# Designing an antibody Fv against a bacterial GIY-YIG domain-containing protein

A loop glutamate stood out at the binding site on this bacterial GIY-YIG domain-containing protein, its negative charge lying within reach of both antibody chains. All structures and binding outcomes described here were computed, not measured.

Target: MEYYVYIIYNEVHDKYYIGQTYSLEKRITEHNLGLSKYTSKYIGGWKMIYSEKFQTREDAMKRERFLKKQKSKNFYRKLANQFMGN

Starting Fv: VH: QVQLQESGPGLVKPSETLSLTCSISGVSMKGSLWSWIRQSPGKGLEWIGYILSSGFTAYNPSLKSRLTISVDTSKNQFSLKITSVTAADTAVYYCASKSYSKRLLRNYWGQGTPVTVSS VL: EIVLTQSPATLSVSPGGRASLSCRASQSIFNYLSWYQQKPGQAPRLVIYGASRRATDISPRFSGSRSGTDFNLTISRMQSGDFAVYFCQQDFFFFYTFGQGTKLEIK

Here is the predicted structure of the unmutated complex.
């Protein structure tokens, strides 16, 4: 079973959200349809800018917690740029 | 009603800087993505980049080294500069907006302004 | 870079007919695909976004669909105002790209 930690970005509102999922496309679609309590304030405009795959849920949860604790747009922007090869 | 209007010189000499301004009325700049797009007979539509009211930018990688997009929220304007222009920069330049309200995408475009790069 | 390849370059359709325009992405872009209509001397106008959602005030005669990286715009019962150039555009990551366009003309 593959586990993903991801960062999505709302390009219109300049907001970041970090989460974990089994399916990147399904989950980001739910965010854009307003079907997630955590991002439902901003319906539409979410794009994935970072993802990372894990073999176990425990490792994915550790990584998710680490990313959430950063609480820094600058950190997330730098990570996204490296992920996209910029 | 929302209106976007491009302004700036229509003729620019090679090697100089192309400079355009988009003036916005009828809406606040917050909560929208503000883009520059250009269109030429030979290349069709080309996305240049965008800016948010916060100052965050994203640029077309092929143009990035020559681009600056800036925003002035107090004037409800955003601008484009392209340095070291050549004939390849001859195009109609558009500014445009993108925002979401209750699952609806709102997309407004200016009328476009032609810019010719010529000696 | 994400390349969008539109086909055909030109499509001739009789008034009242049905048009189907293709846009293929060079990689997965999920549903991050828009269609724009452009008439001579005018700015582009958004028709479809999110692969299949109609923009405000767009006739239900326009529909968008996706199969993997293949996207289609279908226009039923063609009216005079539908003959224009159509562009697809992706907004998957920060770097947007457009297709080269399909000219839809009267047969």

Binder residues are marked HC (heavy chain) or LC (light chain), and unmarked residues belong to the target. Numbering is sequential along each chain.

At the start, that glutamate, Glu11, formed a salt bridge with HC Lys98 and a hydrogen bond with LC Tyr96. The LC loops also met the strand residues Tyr9 and Trp46 through Ile49.

## Trial 1: HC R103L

HC Arg103, in CDR-H3, hydrogen-bonded to the Leu33 backbone and lay against Ile43. Leucine was predicted to bind better, and this variant became the working design. HC Leu103 rested on target Leu33, suggesting that a nonpolar contact suited this spot better than a long, charged side chain.

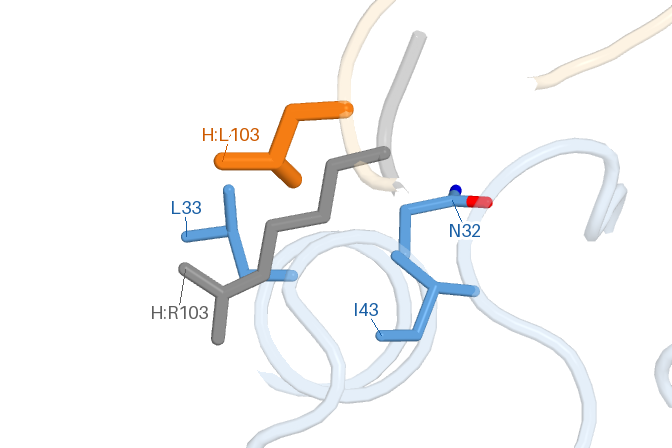
HC R103L beside Asn32, Leu33 and Ile43, with the old side chain gray, the new one orange and target residues blue. Each close-up shows one of several predicted models, with close polar atoms joined by dashes; only those that persist from model to model count as bonds in the text.

## Trial 2: HC G31M/L52N/K98R and LC F93E

HC Gly31 skimmed Val12 and His13, HC Leu52 touched Glu11 and Asp14, HC Lys98 paired with Glu11, and LC Phe93 covered Ile49 and Met84. Replacing all four brought a predicted loss.

HC Met31 reached His13, and HC Asn52 and LC Glu93 made hydrogen bonds involving backbone atoms. These apparently could not offset the lost salt bridge and aromatic packing, though no single cause was isolated.

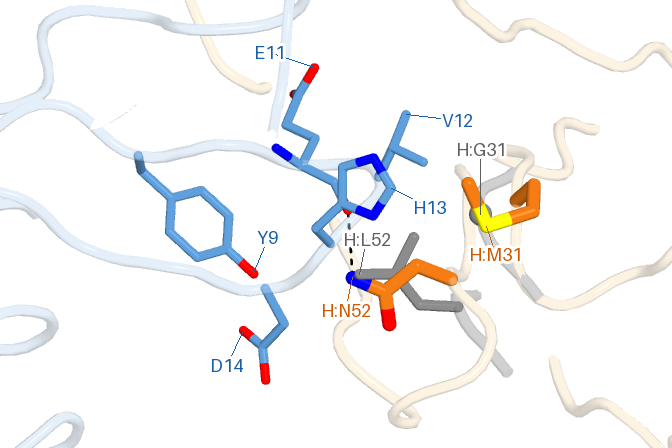
HC G31M/L52N near Tyr9 and Glu11 through Asp14.

## Trial 3: HC S32T/K98V and LC F30G/N31S

HC Lys98 bridged to Glu11 and LC Phe30 leaned on Glu25 and Ile28, while HC Ser32 grazed Val12 and LC Asn31 grazed Glu25. The variant was predicted to bind far worse. It could not be placed reliably, perhaps because a charge pair and an aromatic contact disappeared together.

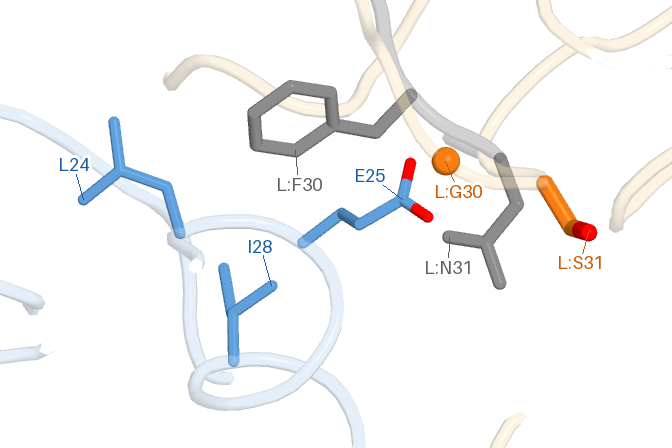
LC F30G/N31S with Leu24, Glu25 and Ile28.

## Trial 4: LC Y32V

LC Tyr32, in CDR-L1, hydrogen-bonded to Asn32 and the Trp46 backbone while lying against Lys47. Valine was predicted to diminish binding. It kept the Lys47 contact but, being short and without a hydroxyl, made neither hydrogen bond, which probably explained the loss.

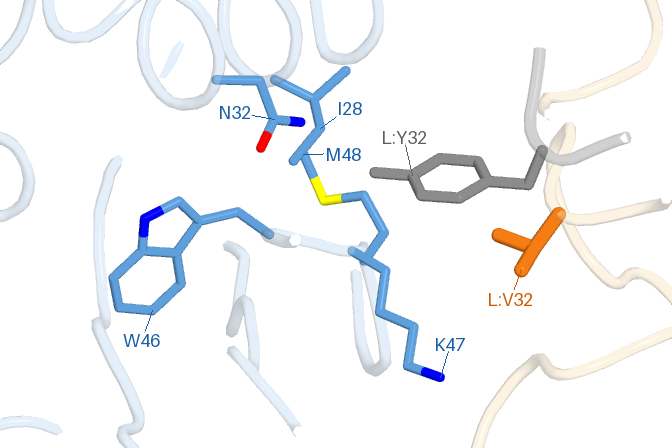
LC Y32V among Asn32, Trp46, Lys47 and Met48.

## Trial 5: LC F94W

LC Phe94, in CDR-L3, sat against Tyr9 and Ile49. Tryptophan gave a predicted gain and joined the working design. It retained both contacts and reached the helix residues Arg77 and Ala80, so the larger ring likely filled more of the space between strands and helix.

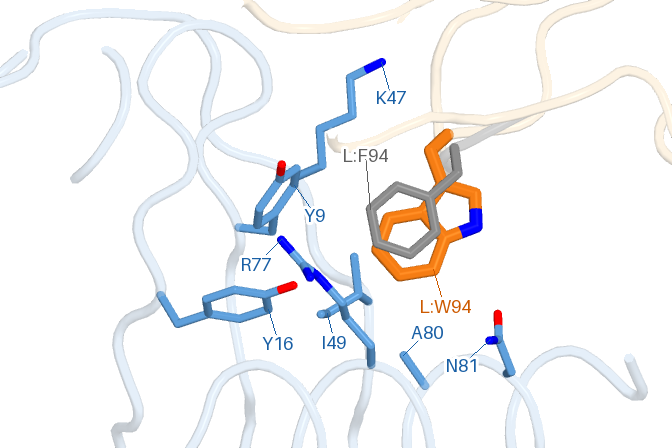
LC F94W with Tyr9, Ile49, Arg77 and Ala80.

## Trial 6: HC L52R

HC Leu52, in CDR-H2, lay across Glu11 and Asp14. With arginine there, the Fv was predicted to bind far worse.

HC Arg52 bonded to the Glu11 backbone and touched Val12 and Asp14, but formed no salt bridge. Meanwhile HC Lys98 lost its bridge to Glu11, HC Ser54 its bond to Asp14, and HC Phe56 its contact with Tyr9. In this setting, arginine seemingly cost more than it supplied.

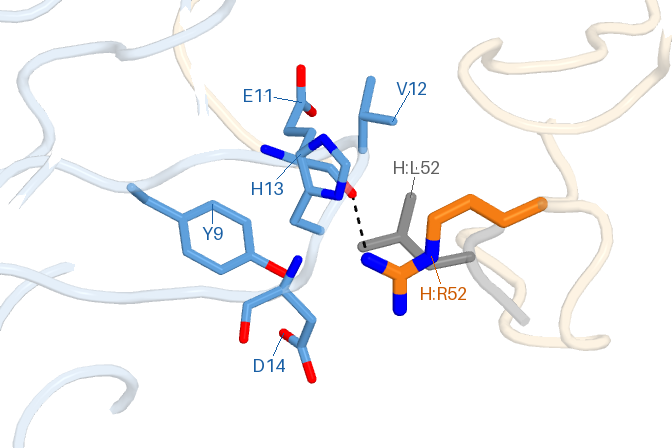
HC L52R beside Tyr9, Glu11, Val12 and Asp14.

## Trial 7: HC L33R

HC Leu33, in CDR-H1, pressed against Glu11. The replacement produced a large predicted loss. Arginine did form a salt bridge with Glu11, but it also approached the positive Lys47, and several CDR-H2 contacts vanished. Repulsion and crowding may have outweighed the new pairing.

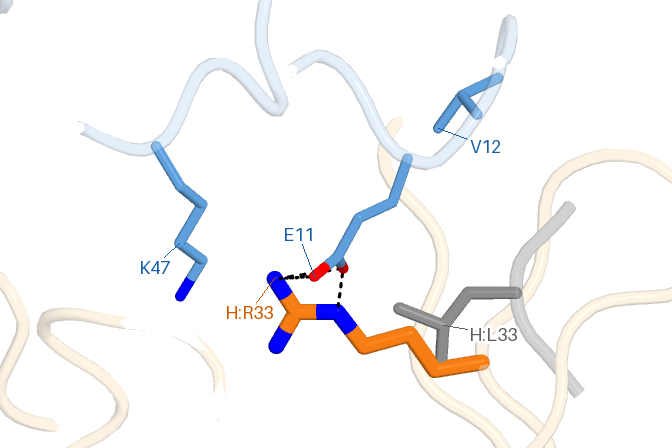
HC L33R with Glu11, Val12 and Lys47.

## Trial 8: LC F30L/F93T/W94F/F95P

LC Phe30 touched Glu25 and Ile28, and LC Phe93 covered Met48, Ile49, Phe83 and Met84. LC Trp94 met Tyr9, Ile49, Arg77 and Ala80, while LC Phe95 reached Asn86. Predicted binding fell sharply, and no dependable pose emerged. Removing so much aromatic surface was a plausible cause, and proline may also have reshaped CDR-L3.

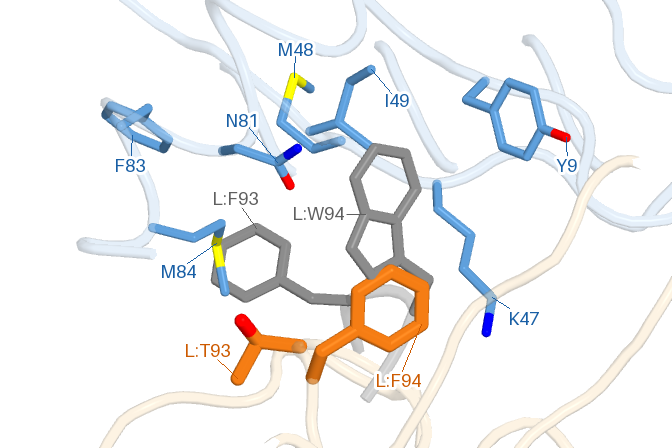
LC F93T/W94F, laid onto the earlier design's pose, near Tyr9, Ile49, Phe83 and Met84.

## Trial 9: HC S32F and LC F30Y/D91Q/F93W

HC Ser32 grazed Val12, LC Phe30 met Glu25 and Ile28, and LC Phe93 covered the patch around Met84. LC Asp91 had a backbone hydrogen bond with Lys47 but sat near the like-charged Glu11. This set was predicted to bind much worse.

LC Gln91 kept the bond without the repulsion, and HC Phe32 added little. However, LC Tyr30 lost Ile28 and LC Trp93 lost Met48 and Phe83, suggesting that the bigger rings fitted less well.

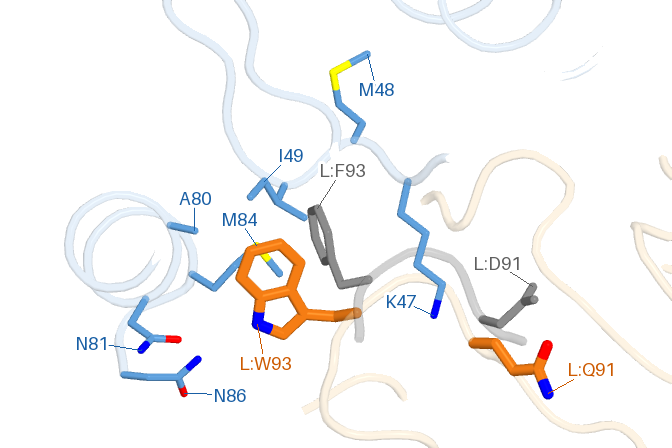
LC D91Q/F93W with Lys47, Met48, Ile49 and Met84.

## Trial 10: HC S99T and LC F30G/F93D/Y96R

HC Ser99 only brushed Val12, LC Phe30 and LC Phe93 held the same patches as before, and LC Tyr96 hydrogen-bonded to Glu11 and Lys47. The result was a large predicted loss, with no trustworthy pose. Removing three aromatic rings while offering aspartate to a hydrophobic patch was probably too costly.

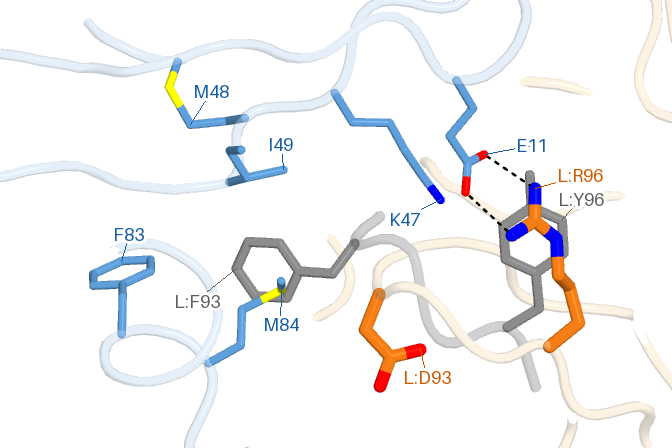
LC F93D/Y96R near Glu11, Lys47, Ile49 and Met84.

## Trial 11: HC L52R/K102G/L103G and LC F92Y

HC Leu52 touched Glu11 and Asp14, and HC Leu103 touched target Leu33 and Ile43. HC Lys102 hardly reached Ile43, and LC Phe92 just skimmed Lys47 and Met48. The combination was predicted to boost binding and became the working design.

This time HC Arg52 formed a salt bridge with Asp14 as well as bonding to the Glu11 backbone. LC Tyr92 made backbone-mediated hydrogen bonds with Lys47 and Met48 and touched Met84, while HC Tyr50 bonded to Glu11. Since HC L52R alone had been a large predicted loss, its companions evidently mattered. The glycines may have let the Fv settle differently, but the individual contributions were not separated.

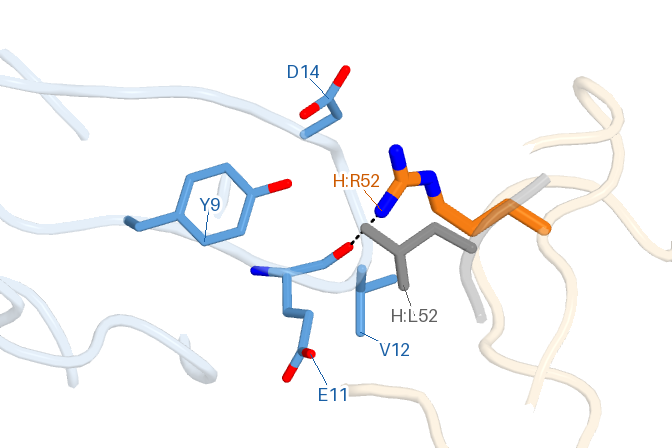
HC L52R with Tyr9, Glu11, Val12 and Asp14.

## Trial 12: LC Y96E

LC Tyr96, in CDR-L3, lay against Glu11 and hydrogen-bonded to it. Glutamate was predicted to diminish binding greatly. It made no stable target contact, and LC Tyr32 and LC Tyr92 each lost a bond to the strand. The likely problem was exchanging a hydrogen-bond donor for a charge that repelled Glu11.

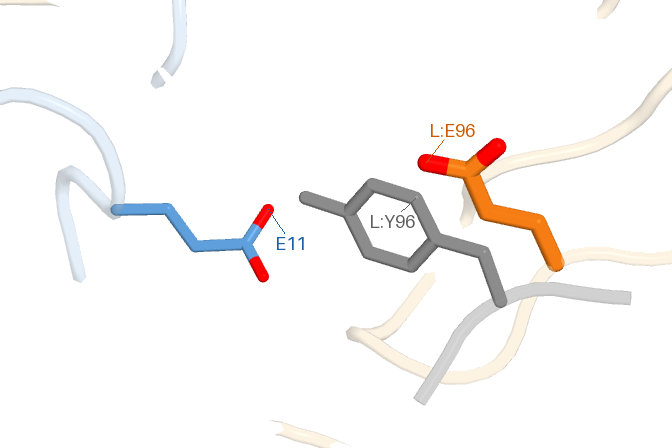
LC Y96E and target Glu11.

## Trial 13: LC Q27R

LC Gln27, in CDR-L1, made only glancing contact with Met84. Predicted binding was essentially unchanged, so the working design kept glutamine. Arginine bonded to the Met84 backbone, but such a peripheral bond may gain little over one to water.

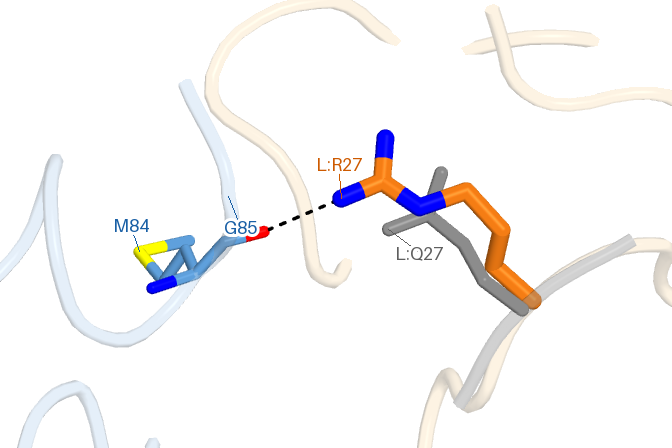
LC Q27R beside Met84 and Gly85.

## Trial 14: HC G31N/L33K/Y50R/G103M

HC Leu33 touched Glu11 and Val12, and HC Tyr50 bonded to Glu11. HC Gly31 skirted Val12 and His13, as HC Gly103 did Asn32, Ile43 and Gly44. The variant was predicted to bind far worse, and its placement was uncertain. Two more positive side chains may have overcrowded Glu11, though there were no reliable contacts to confirm this.

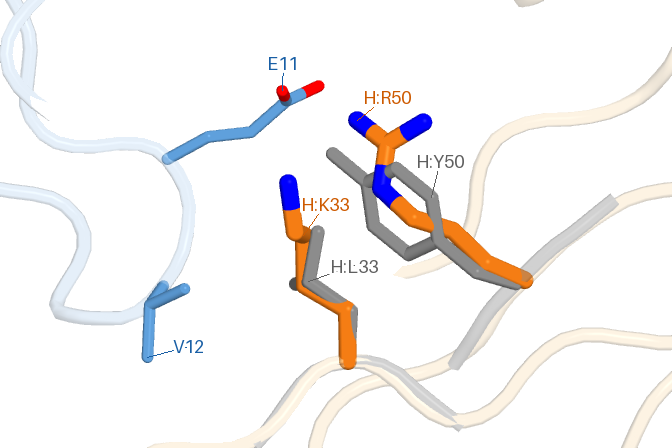
HC L33K/Y50R, laid onto the earlier design's pose, with Glu11 and Val12.

## Trial 15: HC L33S/Y50V/Y100L and LC Y92K

HC Leu33 and HC Tyr50 contacted Glu11, HC Tyr100 covered Val12, Gly44 and Gly45, and LC Tyr92 engaged Lys47, Met48 and Met84. A large predicted loss followed.

The pose shifted and HC Arg52 lost its salt bridge. HC Leu100 kept the two glycines, but the other new residues made little or no contact, so the loss probably reflected weakening at both the loop and the strand.

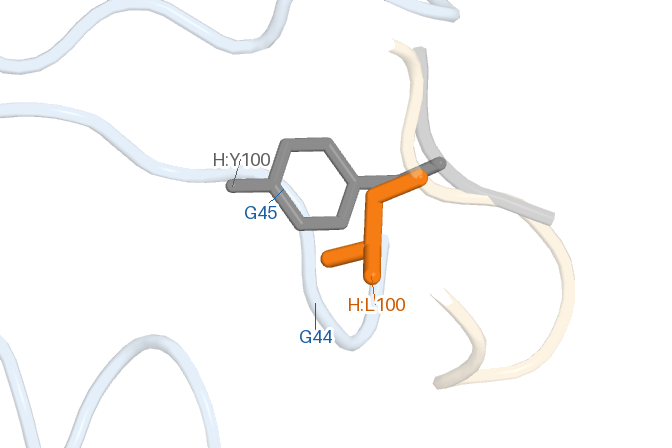
HC Y100L near Gly44 and Gly45, with the old binder laid onto the new pose.

## The final design and what the target wants

The best design came from trial 11 and was predicted to bind far better than the start. Relative to the starting Fv, it carried HC L52R/K102G/R103G and LC F92Y/F94W, and its interface was modelled with confidence.

Final Fv: VH: QVQLQESGPGLVKPSETLSLTCSISGVSMKGSLWSWIRQSPGKGLEWIGYIRSSGFTAYNPSLKSRLTISVDTSKNQFSLKITSVTAADTAVYYCASKSYSGGLLRNYWGQGTPVTVSS VL: EIVLTQSPATLSVSPGGRASLSCRASQSIFNYLSWYQQKPGQAPRLVIYGASRRATDISPRFSGSRSGTDFNLTISRMQSGDFAVYFCQQDYFWFYTFGQGTKLEIK

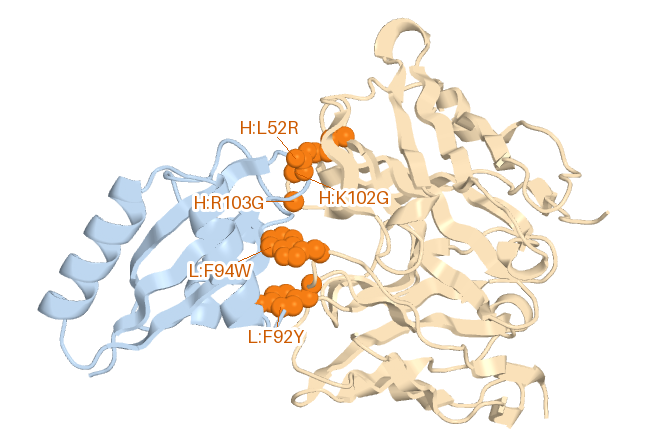
The final complex, with the target pale blue, the binder pale orange and side chains that differ from the start as orange spheres.

The predictions favored an aromatic LC surface over the strands and adjoining helix. Single replacements supported tryptophan at LC 94, spanning Tyr9, Ile49, Arg77 and Ala80, and tyrosine at LC 32, bonding to the strand backbone. LC Tyr92 added further hydrogen bonds. LC Phe30 and LC Phe93 supplied hydrophobic contact, and every set that replaced either brought a predicted loss, although neither was changed alone.

Around Glu11, the predictions favored neutral packing and hydrogen-bond donors, namely HC Leu33, HC Tyr50 and LC Tyr96, with HC Tyr100 covering nearby Val12. Arginine at HC 52 was favored only alongside glycines at HC 102 and 103 and tyrosine at LC 92, a setting in which it paired with Asp14.

The predictions argued against an acid at LC 96, a positive charge at HC 33 near Lys47, and stripping several aromatic contacts at once. A new salt bridge or hydrogen bond did not by itself ensure a predicted gain, so each should be weighed against the contacts it displaces.